# Designing an antibody Fv against the UPF0235 protein CVU56_01390

The target is the UPF0235 protein CVU56_01390, from unclassified Deltaproteobacteria.

Target sequence (residues unprefixed): MSAIESLPEGCRIHLHVAPRASRTKVAGLHDGRIKLTVAAPPVEGRANEEIVKFLARALHVGRTSVRVVSGESGKRKVVEVEGVSAADAIALLGVEEG

Starting Fv (heavy chain H: and light chain L:, each numbered sequentially): VH: QVQLVQSGAEVKKPGSSVKVSCKASGGSDSFDLISWVRQAPGQGLEWMGWINLILGTTNYAQKFQGRVIITADESSNTAYMELNSLKSEDTAVYYCAKDPFDDDRTEVSGNNFAFDIWGQGTMVTVSS VL: DIVLTQTPLSLPVSLGDQASISCRSSQSPLNRNRRNSLHWYLQKPGQSPKLLIYKVSNRDSGVPDRFSGSGSGTDFTLKISRVEAEDLGVYFCSQTTEALRLTFGAGTKLELK

Predicted complex (target, then binder):
Amino acid sequence: MSAIESLPEGCRIHLHVAPRASRTKVAGLHDGRIKLTVAAPPVEGRANEEIVKFLARALHVGRTSVRVVSGESGKRKVVEVEGVSAADAIALLGVEEG
Amino acid sequence: QVQLVQSGAEVKKPGSSVKVSCKASGGSDSFDLISWVRQAPGQGLEWMGWINLILGTTNYAQKFQGRVIITADESSNTAYMELNSLKSEDTAVYYCAKDPFDDDRTEVSGNNFAFDIWGQGTMVTVSS
Amino acid sequence: DIVLTQTPLSLPVSLGDQASISCRSSQSPLNRNRRNSLHWYLQKPGQSPKLLIYKVSNRDSGVPDRFSGSGSGTDFTLKISRVEAEDLGVYFCSQTTEALRLTFGAGTKLELK
């Protein structure tokens, strides 16, 4: 199963999130998920806000195009993005499996 | 308004390498995605690749794969393009360019590569 | 990758003429946003390219309304309703394809008869 799946109008990204990092970055693959360190405290909503901000910027889409749809309070999160294909997201994020 | 300022003209011998810099300054535009485009004298525009400065990831045109290396320095808002194993047909003006991306983000995609901000160009001459 | 074919390669005009430049894509991208990522630039001698039209039909800031873009699918057109001296130069179309790869047309030189 790919960490980035195609959707009709975008893609779905499977994350493994590590909060309280010094900066938000992609840190490779972990268990078939994209590992994302997150520069936010583990306060409810803050990590998800930072994830949305970072992915919107990294994928060059508006913040309203990015939504956390699963795992809102956990480390295994699923994010859906409109306006970016799976192939585009793979290229922008630099993930090996495509 | 953001400006892209490139390094100066270079004269190179065949077989050598060149590294051109592109520094972003001014304005509030995001410097997240920088492309390199070249133009041989009297010829058209040729996309070489881009770098996503957020992650340092790159994508190269097939023609340049294996010869081009695009890098960035986050601390100085500078992107670099290095072209190796130079040949006379690499004589060209090299441009960096970016899409105008506003921090006041919209609901629509901003990754369309409509380059409204271009560097001034760097002439690279390869001659024996 | 997609090939963009511009016609004509040279377009001689008189000032005040209407001008029309064609850009044809070798195939439509699968994603709607990629079909709309068709842009037009003008390059004057000794200058960097200047964006005129983005996403098929949107004029960039400061571009006169005598420039218009249209098209869909694989066929796109730039029109100039009344050519002025400042419009002379080389026009390029560009398109972004899958995995965010770019291509340019070969250019159309707009020049005086």

Every structure and outcome here is computed, and none has been confirmed by experiment.

## Trial 1: L:Arg34

Leucine goes in place of L:Arg34, a CDR-L1 residue that forms a salt bridge with the target's Asp88. The result is likely a poorer binder than the starting design, which remains the baseline.

Leucine only grazes Asp88, and L:Glu98 leaves Ala87. L:Asn31 gains a hydrogen bond to Asp88, but this probably cannot replace the lost charge pair.

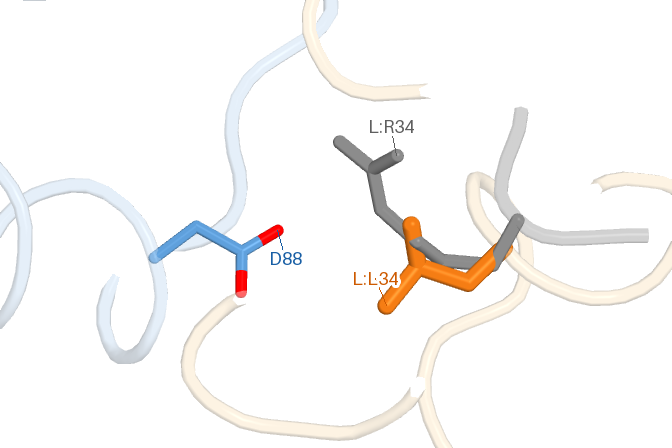
Leucine in place of L:Arg34 near Asp88, with the old side chain gray, the new one orange and target residues blue. Throughout, dashed lines are the polar contacts of just the one model drawn; the text goes by what most predictions agree on, which may be fewer bonds.

## Trial 2: H:Asp32, H:Asn52, H:Ile54 and L:Leu100

Leucines replace H:Asp32, which pairs with Arg57, and H:Asn52, which hydrogen-bonds to the backbone of Ala58 and Leu92. Phenylalanine replaces H:Ile54, which lies against Phe54, Arg57 and Ala58. Asparagine replaces L:Leu100, which rests on Asp88 and Leu92. The predicted outcome is a large loss, and the baseline stands.

The leucines cannot make the old polar bonds, H:Phe54 touches only the target's Phe54, and L:Asn100 misses Leu92. Any of these losses could contribute.

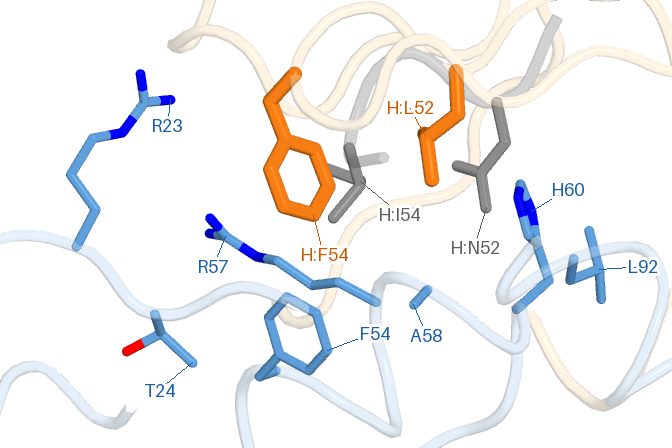
Phenylalanine in place of H:Ile54 and leucine in place of H:Asn52, near Phe54, Arg57, Ala58 and Leu92.

## Trial 3: H:Leu33, H:Leu55, L:Arg34 and L:Thr97

Glycine replaces H:Leu33, which touches His60, and isoleucine replaces H:Leu55, which nestles among Val26, Phe54, Ala58 and Leu93. Lysine replaces L:Arg34, the partner of Asp88, and asparagine replaces L:Thr97, which grazes that residue. So edited, the binder is expected to bind much less strongly, and the mutations are dropped.

The variant has no reliable placement on the target, so its contacts cannot explain the result. Glycine's flexibility or isoleucine's earlier branching may disturb the fit.

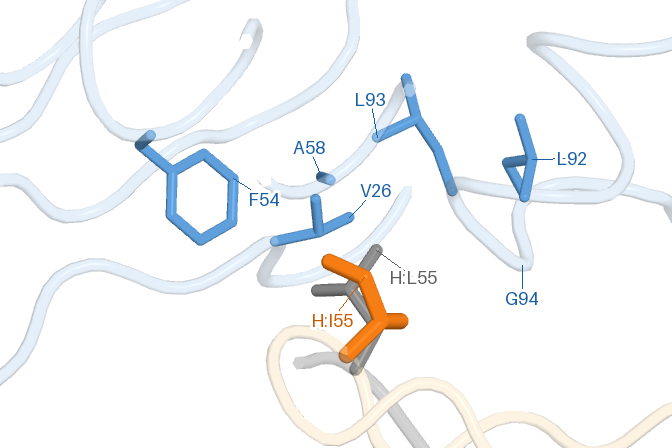
Isoleucine in place of H:Leu55, with Val26, Phe54, Ala58 and Leu93.

## Trial 4: H:Thr57, H:Glu107, H:Ser109 and L:Leu100

Aspartate replaces H:Thr57, which hydrogen-bonds to the Leu92 backbone and touches Gly94. Aspartate also replaces H:Glu107, which brushes Thr64, and leucine replaces H:Ser109, which brushes Val61 and Gly83. Alanine replaces L:Leu100, on Asp88 and Leu92. The binder ends up with far worse predicted binding, leaving the baseline unchanged.

Its placement is again uncertain. Adding charge and removing hydrophobic bulk around Leu92 are plausible causes, though neither is isolated.

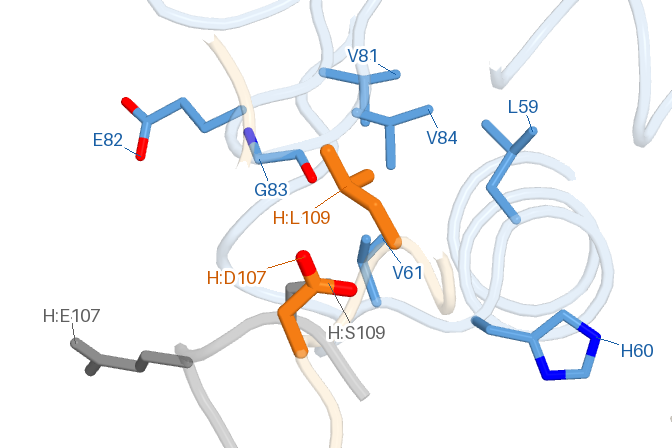
Leucine in place of H:Ser109 and aspartate in place of H:Glu107, laid onto the earlier pose near His60, Val61 and Gly83.

## Trial 5: H:Asp103

Here glutamate is examined in place of H:Asp103, a CDR-H3 residue with no lasting target contact. Predicted binding is enhanced, and this variant becomes the baseline.

H:Glu103 lies against Arg57 and Arg63 and makes a backbone-to-backbone hydrogen bond with Arg63. Its neighbor H:Asp104 gains a salt bridge to Arg63. The charge is unchanged, so the extra methylene probably helps this acidic loop reach the basic patch.

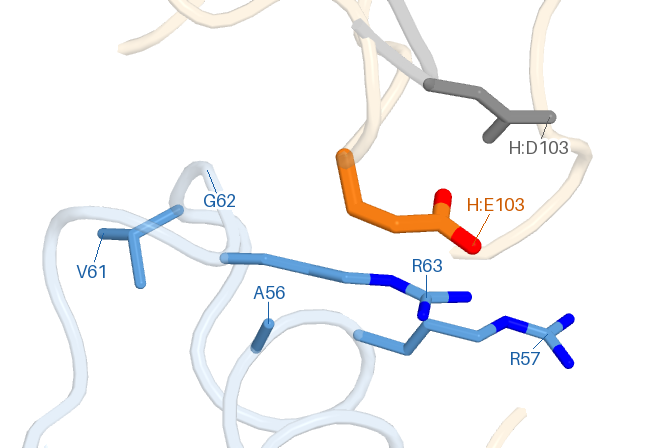
Glutamate in place of H:Asp103 near Arg57 and Arg63, with the old binder laid onto the new pose.

## Trial 6: L:Arg35, L:Glu98, L:Ala99 and L:Leu100

Lysine replaces L:Arg35, which skims Gly83, and aspartate replaces L:Glu98, which touches Ala87. Arginine replaces L:Ala99 and phenylalanine replaces L:Leu100, both of which hold Asp88 through their backbones. The variant is likely on par with the baseline and is not kept.

Both backbone bonds survive. L:Arg99 reaches Ala87 and Ala91, while L:Phe100 stays on Leu92 and adds His60. However, L:Asp98 leaves Ala87 and H:Asp32 trades its Arg57 salt bridge for a hydrogen bond to His60, so gains and losses may cancel.

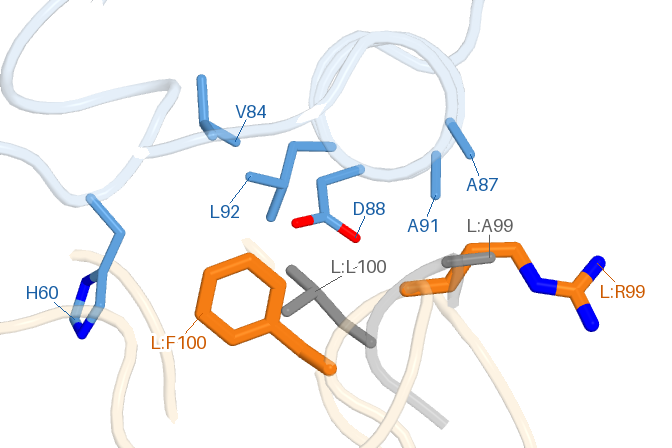
Phenylalanine in place of L:Leu100 and arginine in place of L:Ala99, near His60, Asp88, Ala91 and Leu92.

## Trial 7: H:Ile54, L:Arg34, L:Ala99 and L:Leu100

Lysine replaces H:Ile54, on Phe54, Arg57 and Ala58. Histidine replaces L:Arg34, which in this baseline only skims Gly83. Aspartate replaces L:Ala99 and lysine replaces L:Leu100, both bonded to Asp88. The computed outcome is a large loss, and the baseline holds.

The light chain keeps its backbone bonds, and L:His34 adds a hydrogen bond to Asp88. But H:Lys54 leaves its patch, and H:Asn52 loses its bonds to Ala58 and Leu92. A positive charge probably fits poorly on a greasy surface beside Arg57, although the other mutations may contribute.

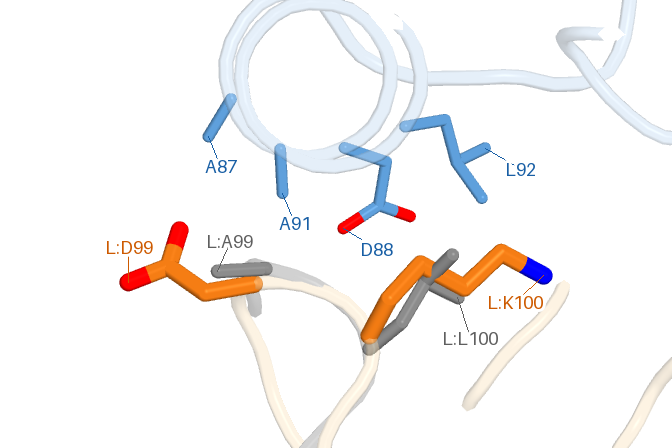
Lysine in place of L:Leu100 and aspartate in place of L:Ala99, near Asp88 and Leu92.

## Trial 8: H:Phe31, H:Leu33, H:Thr57 and H:Asp99

Tyrosine replaces H:Phe31, which has no stable contact, and isoleucine replaces H:Leu33, now on His60 and Leu92. Valine replaces H:Thr57, bonded to the Leu92 backbone, and glutamate replaces H:Asp99, bonded to His60. With these mutations the binder is expected to bind more strongly, and they all enter the baseline.

H:Tyr31 rests on Arg57 and hydrogen-bonds through its backbone to His60. H:Ile33 keeps His60, H:Val57 sits against Leu93 and Gly94, and H:Glu99 loses contact. Elsewhere, H:Glu103 gains a salt bridge to Arg57 as H:Asp32 loses its own, and H:Gly110 bonds to the His60 backbone. The loops seem to settle better together, but no single mutation can take the credit.

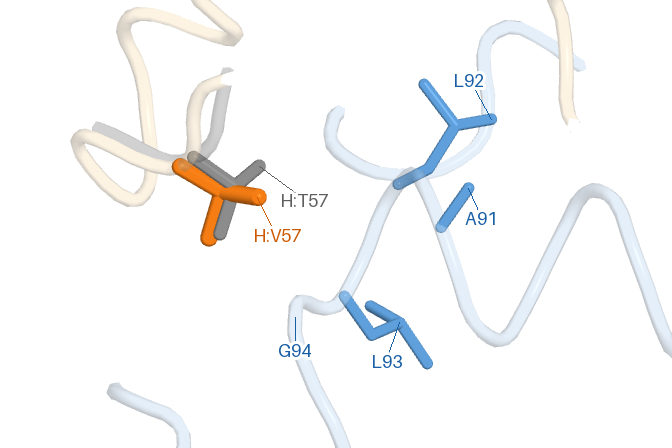
Valine in place of H:Thr57, beside Leu92, Leu93 and Gly94.

## Trial 9: H:Tyr31, H:Val57, H:Ser109 and L:Asn31

Phenylalanine returns in place of H:Tyr31, on Arg57 and His60, and threonine in place of H:Val57, on Leu93 and Gly94. Threonine also replaces H:Ser109, against Gly83, and proline replaces L:Asn31, bonded to Ser85. The binder ends up with worse predicted binding, so the baseline stays.

H:Thr57 recovers its bond to Leu92, but the other new residues make no lasting contact. H:Val108 and H:Gly110 also lose their backbone bonds to Gly62 and His60, suggesting that CDR-H3 fits less snugly.

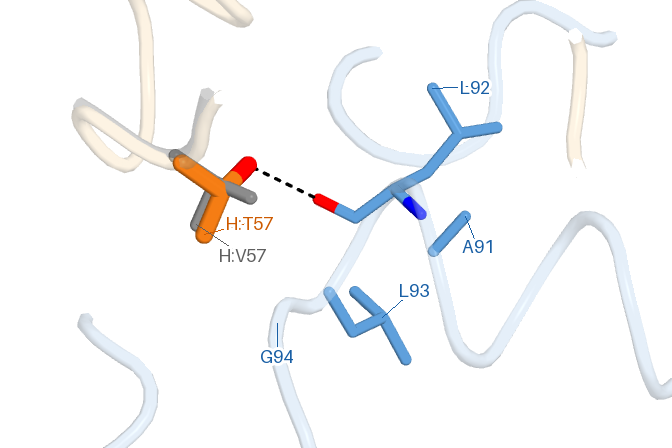
Threonine in place of H:Val57, beside Leu92, Leu93 and Gly94.

## Trial 10: H:Asp29, H:Tyr31, H:Phe101 and H:Asp104

Here leucine replaces H:Asp29, now paired with Arg57, and phenylalanine replaces H:Tyr31, on Arg57 and His60. Tyrosine replaces H:Phe101, on Ala56, His60 and Val61, and phenylalanine replaces H:Asp104, paired with Arg63. Predicted binding is essentially unaffected, and the baseline is retained.

Both salt bridges vanish, perhaps offset by H:Phe104 lying on Arg63 and H:Tyr101 bonding to the target backbone. H:Phe31 keeps the tyrosine's contacts this time, so they do not require its hydroxyl.

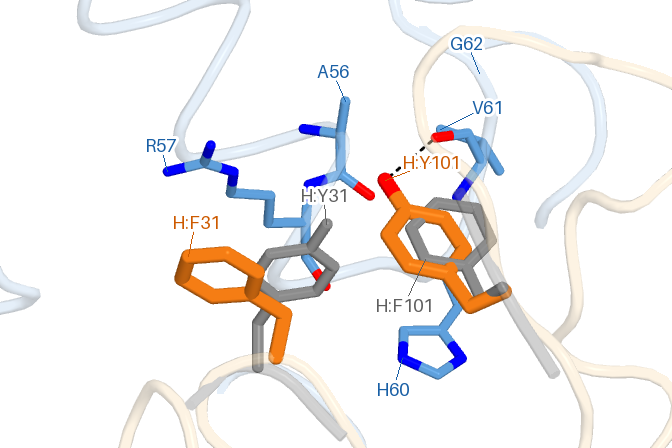
Tyrosine in place of H:Phe101 and phenylalanine in place of H:Tyr31, near Ala56, Arg57, His60 and Val61.

## Trial 11: H:Glu103

Histidine goes in place of H:Glu103, which now forms salt bridges with Arg57 and Arg63. This is likely a poorer binder than the baseline and is set aside.

Histidine keeps the backbone bond to Arg63 and adds hydrogen bonds to the backbone of Ala56 and Val61, but the salt bridges disappear. H:Tyr31 and H:Asn111 also lose hydrogen bonds. Taken with trial 5, this suggests the position needs both negative charge and reach.

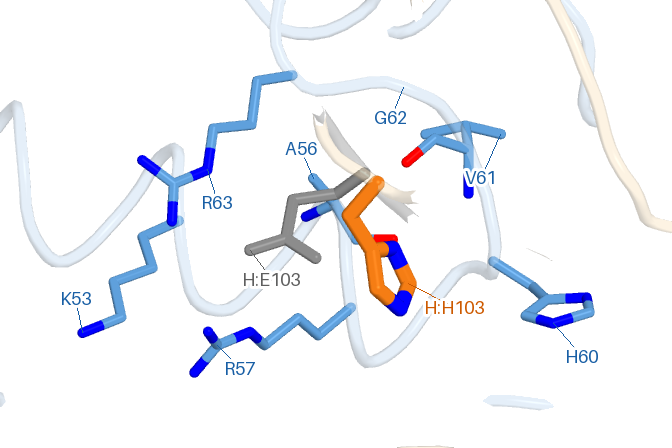
Histidine in place of H:Glu103, near Ala56, Arg57, Val61 and Arg63.

## Trial 12: L:Glu98

Isoleucine goes in place of L:Glu98, which touches Ala87 from CDR-L3. The predicted outcome is no real change, and glutamate stays.

Isoleucine makes the same contact, while hydrogen bonds shift modestly elsewhere. The charge here seems to contribute little.

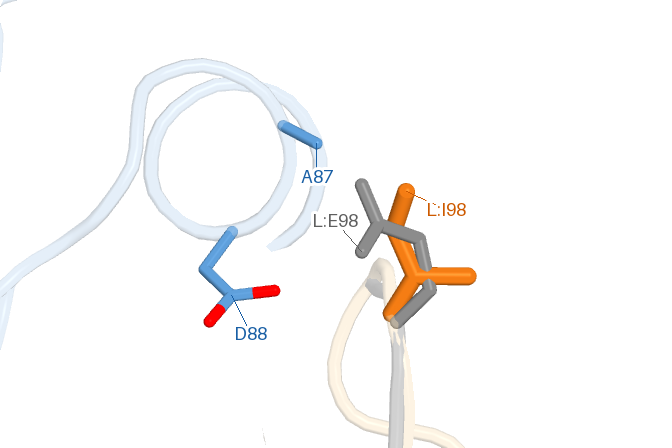
Isoleucine in place of L:Glu98, beside Ala87 and Asp88.

## Trial 13: H:Ile33, H:Val57, H:Glu103 and H:Glu107

Leucines replace H:Ile33, on His60, and H:Val57, on Leu93 and Gly94. Serine replaces H:Glu103, the partner of Arg57 and Arg63, and glycine replaces H:Glu107, which has no stable contact. This binder is expected to bind much less strongly and is discarded.

H:Leu33 keeps His60, but serine cannot form the salt bridges. H:Leu57 misses Leu93, H:Trp50 leaves Ala91 and Leu92, and H:Asn52 loses its bond to Leu92. Weakening the charged and hydrophobic patches together may explain the size of the drop.

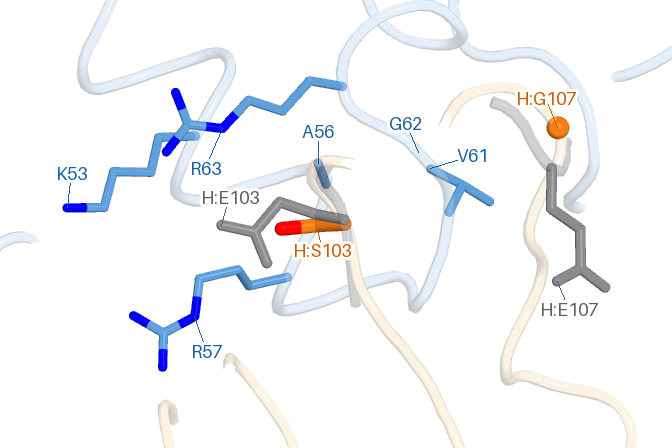
Serine in place of H:Glu103 and glycine in place of H:Glu107, near Ala56, Arg57 and Arg63.

## Trial 14: L:Glu98

Tyrosine goes in place of L:Glu98, against Ala87. The binder ends up with about the same predicted binding, and the baseline is kept.

The ring touches Ala87 without finding new partners, and L:Leu100 loses its backbone bond to Asp88. This position appears to tolerate quite different side chains.

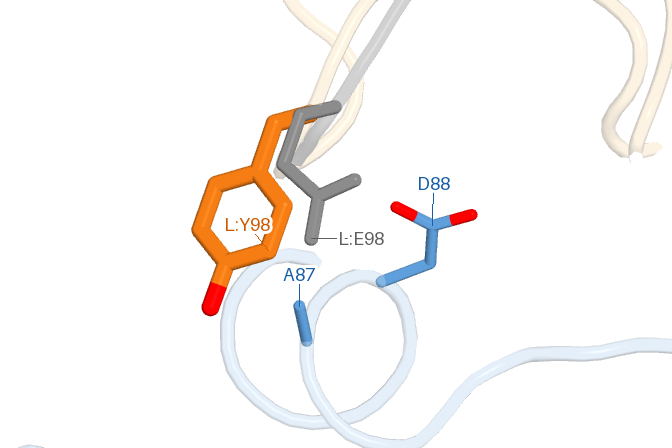
Tyrosine in place of L:Glu98, beside Ala87 and Asp88.

## Trial 15: H:Phe101

Here tyrosine alone is examined in place of H:Phe101, which lies on Ala56, His60 and Val61. Computed binding is about the same, and phenylalanine stays.

Tyrosine hydrogen-bonds to the backbone of Ala56, Arg57 and Val61, while L:Leu100 loses its backbone bond to Asp88. The new bonds may only repay the cost of taking a hydroxyl out of water.

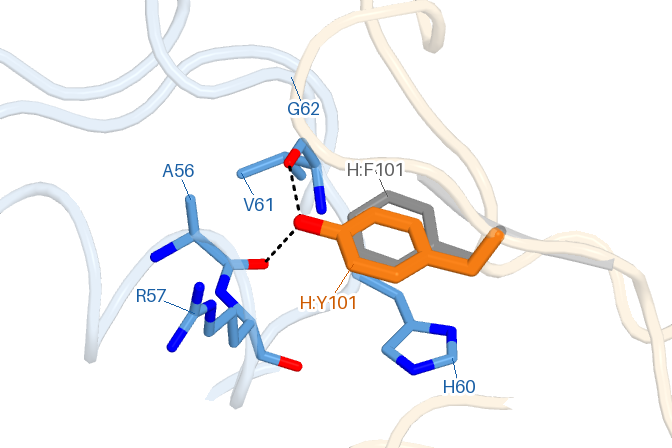
Tyrosine in place of H:Phe101, near Ala56, Arg57, His60 and Val61.

## The final design and what the target wants

The best design comes from trial 8. It carries H:Tyr31, H:Ile33, H:Val57, H:Glu99 and H:Glu103, with the light chain unchanged. Its interface is confidently modelled, and it is predicted to bind better than the start.

Final sequence: VH: QVQLVQSGAEVKKPGSSVKVSCKASGGSDSYDIISWVRQAPGQGLEWMGWINLILGVTNYAQKFQGRVIITADESSNTAYMELNSLKSEDTAVYYCAKEPFDEDRTEVSGNNFAFDIWGQGTMVTVSS VL: DIVLTQTPLSLPVSLGDQASISCRSSQSPLNRNRRNSLHWYLQKPGQSPKLLIYKVSNRDSGVPDRFSGSGSGTDFTLKISRVEAEDLGVYFCSQTTEALRLTFGAGTKLELK

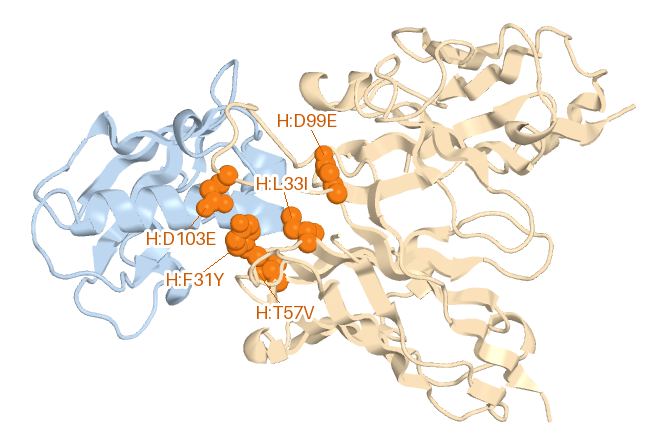
The final complex, with the target pale blue, the binder pale orange and the side chains that differ from the start as orange spheres.

At Arg57 and Arg63, the predictions favor a long acidic side chain: H:Glu103 outperforms both aspartate and histidine. H:Asp29 and H:Asp104 add salt bridges but seem more replaceable. At Asp88, they favor L:Arg34 over leucine, as tested in the starting design, with the backbones of L:Ala99 and L:Leu100 adding hydrogen bonds.

Across Val26, Phe54, Ala58 and Ala91 to Leu93, the favored designs use hydrophobic side chains: H:Trp50, H:Ile54, H:Leu55, H:Val57 and L:Leu100. Among them, H:Asn52 bonds to the target backbone. Around His60, they use aromatic rings at H:31 and H:101, an aliphatic residue at H:33, and hydrogen bonds from H:Val108, H:Gly110 and H:Asn111 to the target backbone. This evidence is less direct, since it comes mostly from contacts and combined mutations.

The predictions argue against removing the charge at H:103 or L:34 and, more tentatively, against small or charged replacements in the hydrophobic patch. Extra bulk at L:98 or a hydroxyl at H:101 brings no predicted gain.